The target is the PRC barrel domain of ribosome maturation factor RimM from Rhodopseudomonas palustris.

Target sequence: EGEYYHADLIGLAAVTAAGEPLGKVAAIHNFGAGDIIEIAPPSGPTLLLPFTNAVVPTVDLEGGRVVIEMPGEI

Starting minibinder sequence: SLLMEVMRLAEEVAERVGDSPEDRRKLVDFVFAQMLRLARQGHSEETIAKYARQAIRIVKTQAEKRRRAQQ

Modelled complex:
Amino acid sequence: EGEYYHADLIGLAAVTAAGEPLGKVAAIHNFGAGDIIEIAPPSGPTLLLPFTNAVVPTVDLEGGRVVIEMPGEI
Amino acid sequence: SLLMEVMRLAEEVAERVGDSPEDRRKLVDFVFAQMLRLARQGHSEETIAKYARQAIRIVKTQAEKRRRAQQ
């Protein structure tokens, strides 16, 4: 089937629209208000972002990456 | 302490946004686990509090947007 599970996203490279690496997808969370994507950079605290079409416009499972549009405020 | 204040905020937000005891527990447990992880990595109390507050704010903002969409 053509459905993608959150588990399929774990480990994908996360890059900006400009192609700069941000890290790897560590987890997808939902605390009752919507999905949140967690990105683990090579070092330091993880990055938490809303998992929405605006913030994550592209999920490329074959290419092994997700594209992140960094929000101006978090 | 700063970390106790953050945990109180996490509980308050969880109570407001969670539809079930399970959802409320998930947020509180997640915030606690992240604070512990950062502490084990040697981050300061202020850095830990800042990170945890940002995580709580994302959840709060998502909940606000969901409520507006339902009205």

All structures and binding effects described here are computed rather than measured.

## Step 1: Position 23

Binder Asp23, which grazes target Phe31 and Gly32 from helix 2, changes to Glu. Predicted affinity is about the same, so the starting design remains the reference, the best so far and the basis for the next step. The longer side chain rests more fully against both residues, to no evident benefit.

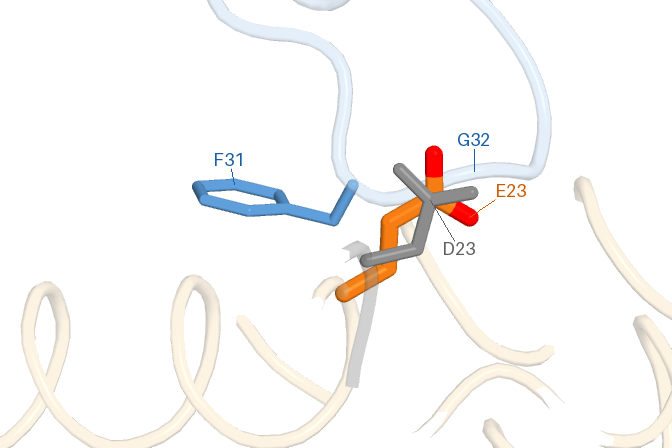
Asp23 to Glu, with the old side chain in gray, the new one in orange, and target Phe31 and Gly32 in blue. These views use one predicted model apiece and draw its polar contacts as dashes; the description keeps to bonds found in a majority of the models.

## Step 2: Positions 54, 55 and 66

Binder helix 3 takes Gln54 to Arg, Ala55 to Leu and Arg66 to Lys. Gln54 and Ala55 only brush target Ile74 and Leu48, respectively, while Arg66 hydrogen-bonds to the backbone of target Gly32. The variant ranks far better and becomes the reference.

Arg54 lies against target Ile74 and bonds to the Leu48 backbone, Leu55 settles against Leu48, and Lys66 keeps the Gly32 bond. Fuller hydrophobic contact plausibly helps, though no single mutation can be credited.

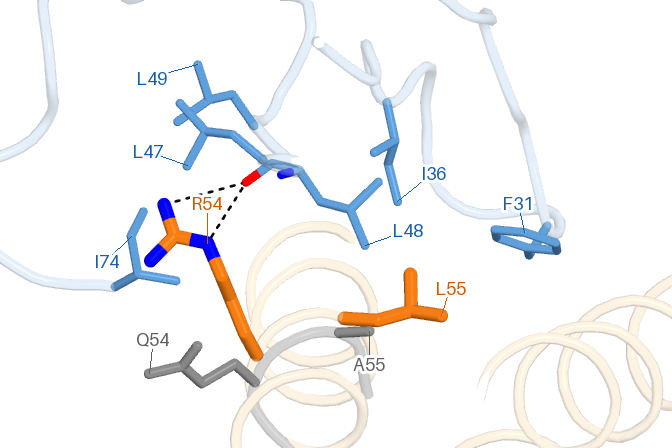
Gln54 to Arg and Ala55 to Leu near target Ile36, Leu48 and Ile74.

## Step 3: Positions 54 and 62

The binder mutations are Arg54 to Lys and Gln62 to Asn. Arg54 engages target Leu48 and Ile74, while Gln62 covers target Ala33 and Gly34 and hydrogen-bonds to the Asp35 backbone. Predicted affinity is far lower.

Lys54 just skims Leu48, and Asn62 keeps only Ala33. Both side chains are shorter, so lost reach is a likely cause.

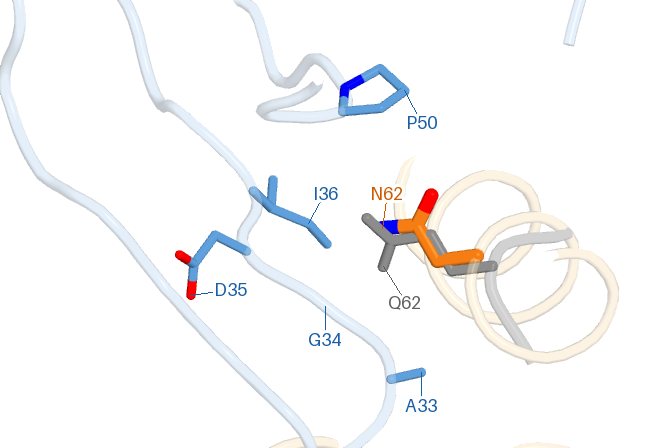
Gln62 to Asn beside target Ala33, Gly34 and Asp35.

## Step 4: Positions 26, 54 and 58

This step combines Lys26 to Leu, Arg54 to Tyr and Ile58 to Leu. Binder Lys26 touches target Phe31 and bonds to the Asn30 backbone, Arg54 meets target Leu48 and Ile74, and Ile58 sits among target Ile36, Leu48, Leu49 and Pro50. The combination underperforms badly in silico.

Tyr54 and Leu58 keep their predecessors' partners, but Leu26 loses the Asn30 bond and most contact with Phe31, which may explain part of the drop.

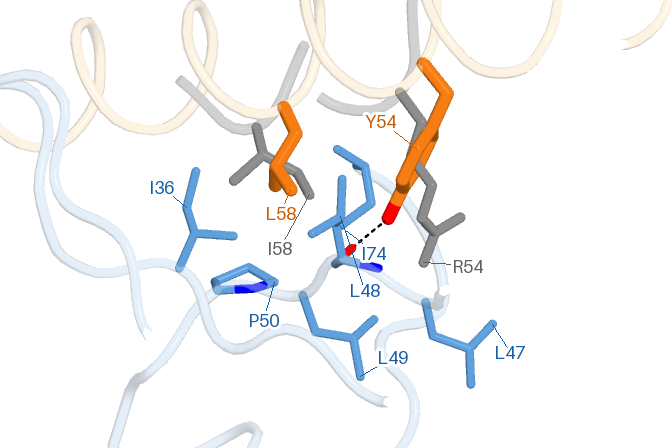
Ile58 to Leu and Arg54 to Tyr with target Ile36, Leu48, Pro50 and Ile74.

## Step 5: Positions 23 and 43

Next come Asp23 to His and, in a binder loop, His43 to Phe. In the reference, Asp23 contacts target Phe31 and Gly32, and His43 contacts target Pro45. The pair is predicted to diminish binding.

Those contacts survive, and Phe43 adds target Gly44. Binder Tyr51 loses a hydrogen bond to target Glu38, but the contacts offer no clear explanation.

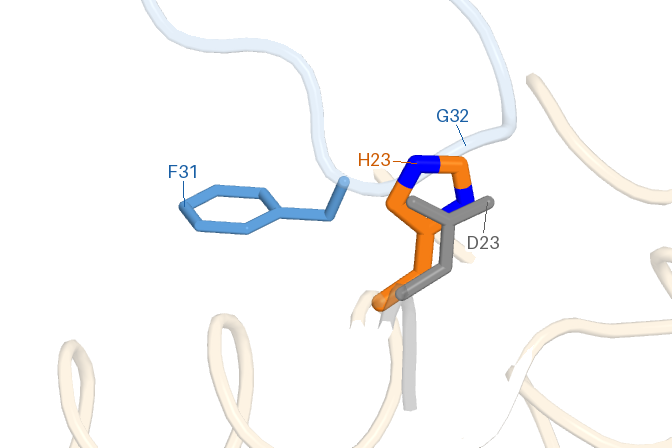
Asp23 to His next to target Phe31 and Gly32.

## Step 6: Positions 27, 30 and 43

The binder receives Leu27 to Ala, Phe30 to Ser and His43 to Leu. Leu27 and Phe30 both lean on target Phe31, Phe30 also meets target His29, and His43 touches target Pro45. This design ranks far worse.

No reliable bound arrangement emerges. Shrinking two large hydrophobic side chains probably removes much of the surface that receives Phe31.

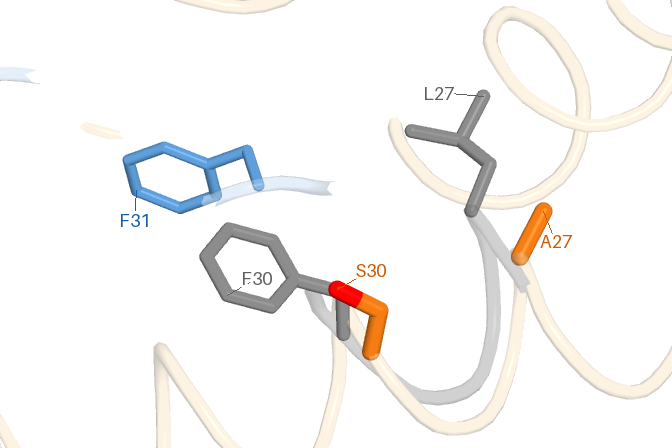
Phe30 to Ser and Leu27 to Ala near target Phe31, with the old binder laid onto the new pose.

## Step 7: Position 26

Lys26 to Ser alters a binder residue that reaches target Phe31 and the Asn30 backbone. Predicted affinity is lower.

Ser26 loses the hydrogen bond and hardly reaches Phe31, with no changes elsewhere. Lysine seems to suit this spot because its long carbon chain can lie along the ring while its amine finds a backbone carbonyl.

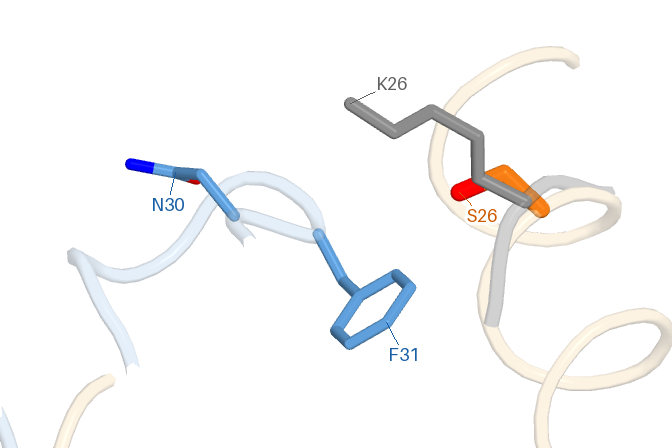
Lys26 to Ser beside target Asn30 and Phe31.

## Step 8: Position 51

The mutation is Tyr51 to Thr in binder helix 3. The tyrosine hydrogen-bonds to target Glu38 and Thr46 and lies across Pro45, Thr46 and Leu48. The variant probably ranks worse, and the reference stays.

Thr51 makes only glancing contacts, and binder Arg54 loses its bond to target Leu48. The smaller residue may leave this patch underfilled.

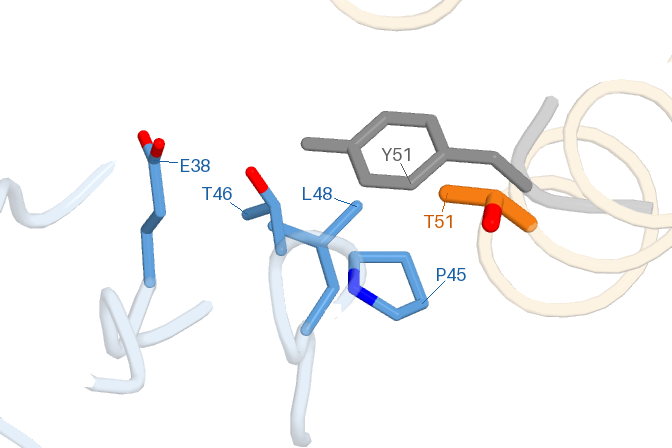
Tyr51 to Thr with target Glu38, Pro45, Thr46 and Leu48.

## Step 9: Positions 34 and 51

Tyr51 to Thr now comes with Gln34 to Leu in binder helix 2. Gln34 has no steady target partner, while Tyr51 has those just described. Together they are predicted to boost binding, and both enter the reference.

Leu34 and Thr51 lightly touch target Thr46 and Leu48. Binder Thr47 gains target Pro45, and Leu55 shifts from target Leu48 to Ile36. Comparison with step 8 points to Leu34, perhaps because it makes a better nonpolar neighbor for Leu48, though its direct contacts are faint.

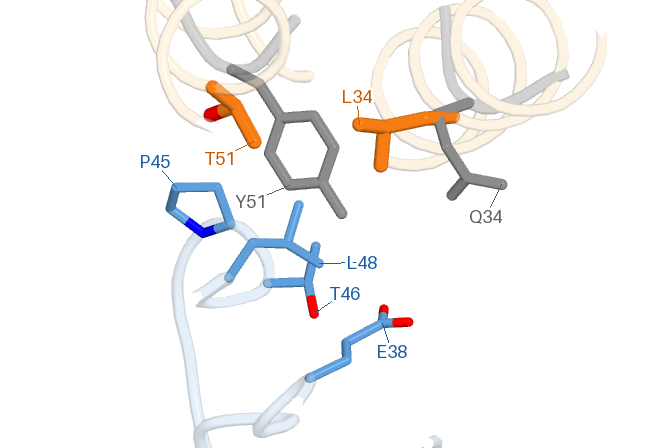
Tyr51 to Thr and Gln34 to Leu near target Glu38, Pro45, Thr46 and Leu48.

## Step 10: Positions 30 and 51

Phe30 to Val is paired with Thr51 to Phe. Binder Phe30 spans target His29 and Phe31, while Thr51 skims target Pro45, Thr46 and Leu48. Predicted affinity comes out far lower.

Phe51 makes fuller contact with Pro45 and Thr46, but Val30 no longer reaches His29. Losing the ring at position 30 is a plausible cause, although this step does not isolate it.

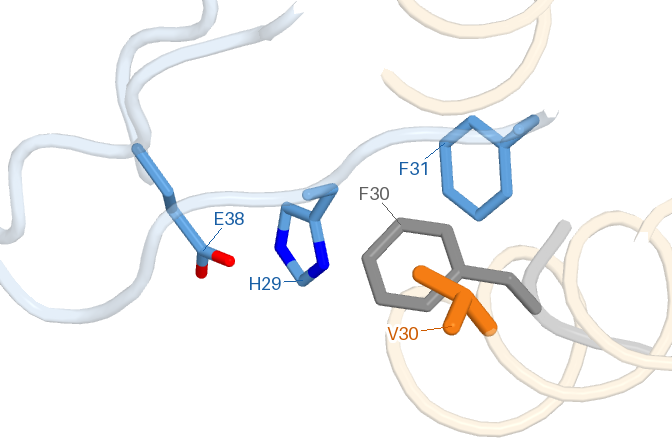
Phe30 to Val beside target His29, Phe31 and Glu38.

## Step 11: Positions 58 and 59

Binder helix 3 takes Ile58 to Glu and Val59 to Tyr. Ile58 nestles among target Ile36, Leu48, Leu49 and Pro50, and Val59 grazes target Phe31, Ala33 and Ile36. In silico, the variant underperforms by a wide margin.

Glu58 retains only Pro50. Tyr59 presses on Phe31 and Ala33, while binder Lys26 and Leu27 lose Phe31. A charge on a hydrophobic patch is likely costly, and the tyrosine may crowd out helix 2.

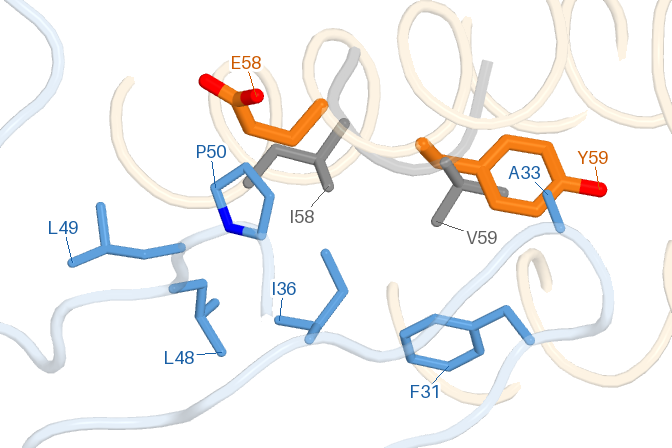
Ile58 to Glu and Val59 to Tyr with target Phe31, Ala33, Ile36, Leu48 and Pro50.

## Step 12: Position 61

Thr61 to Val swaps a hydroxyl for a methyl at a binder position with no steady target contact. The ranking is essentially unchanged, and Thr61 stays. Val61 finds no lasting partner either, which may be why the swap matters little.

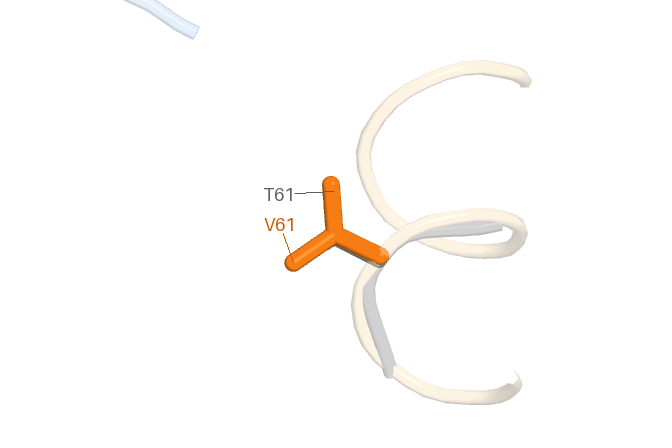
Thr61 to Val, with no target residue close enough to draw.

## Step 13: Positions 30, 47 and 62

The binder mutations are Phe30 to Gln, Thr47 to Leu and Gln62 to Trp. Phe30 contacts target His29 and Phe31, Thr47 meets target Pro45, and Gln62 follows the target loop from Ala33 to Asp35. The set is predicted to diminish binding sharply.

The binder cannot be placed with any certainty. Gln30 may cover Phe31 poorly, and tryptophan may be too bulky for the loop, but the effects cannot be separated.

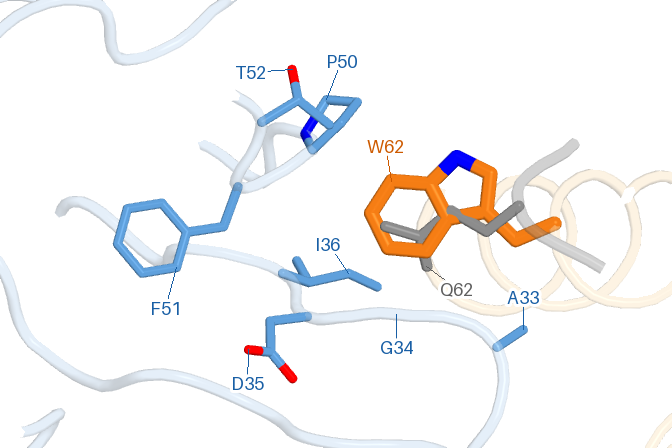
Gln62 to Trp near target Ala33, Gly34, Asp35 and Ile36.

## Step 14: Position 54

Arg54 to Tyr now appears alone, replacing a binder side chain that hydrogen-bonds to the backbone of target Leu48. The variant slightly outperforms the reference in silico and takes its place.

Tyr54 gives up that bond and rests on target Ile74, while binder Leu34 and Leu55 close in on Leu48. Added hydrophobic contact may just outweigh the lost bond. This hints that the other mutations drove step 4's drop, though the background differs.

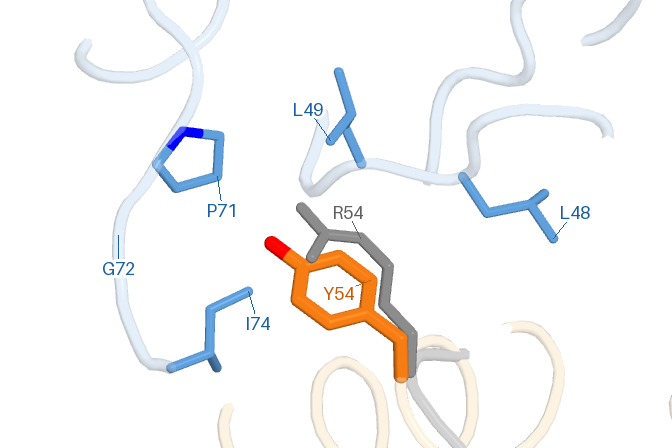
Arg54 to Tyr among target Leu48, Leu49, Pro71 and Ile74.

## Step 15: Position 57

Arg57 to Lys changes a binder residue that lies against target Ile74 and bonds to its backbone. Predicted affinity holds about level, so Arg57 stays. Lys57 makes the same contacts, suggesting that either long, positive side chain serves.

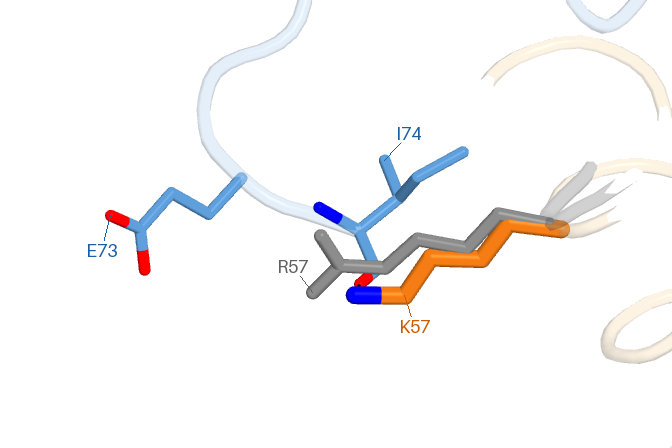
Arg57 to Lys beside target Glu73 and Ile74.

## What this target wants

The best design is the one from step 14, which ranks far better than the start. It carries Gln34 to Leu, Tyr51 to Thr, Gln54 to Tyr, Ala55 to Leu and Arg66 to Lys.

Final sequence: SLLMEVMRLAEEVAERVGDSPEDRRKLVDFVFALMLRLARQGHSEETIAKTARYLIRIVKTQAEKKRRAQQ

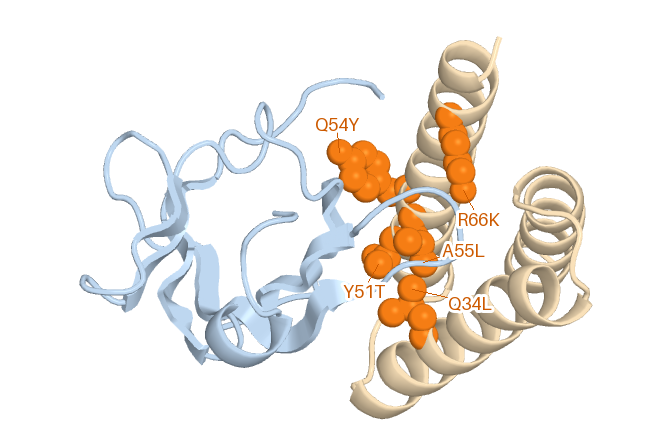
The final complex, with the target in pale blue, the binder in pale orange and side chains that differ from the start as orange spheres.

The predictions favor hydrophobic cover in two places. Binder Leu27 and an aromatic Phe30 receive target Phe31, while binder Leu34, Leu55 and Ile58 cover the target strands around Ile36 and Leu48, with Tyr54 extending to target Ile74. Much of this evidence comes from combined mutations.

Around these patches, they favor long polar side chains that reach the target's backbone: binder Lys26 at Asn30, Gln62 at Asp35, Lys66 at Gly32, and Arg or Lys in position 57 at Ile74. Binder Leu38, His43 and Thr47 surround target Pro45, and positions 23 and 61 tolerate conservative swaps.

The changes to avoid are those seen in variants with lower predicted affinity: shorter side chains at binder positions 26, 27, 30 or 62, a charge at 58, and bulky rings at 59 or 62.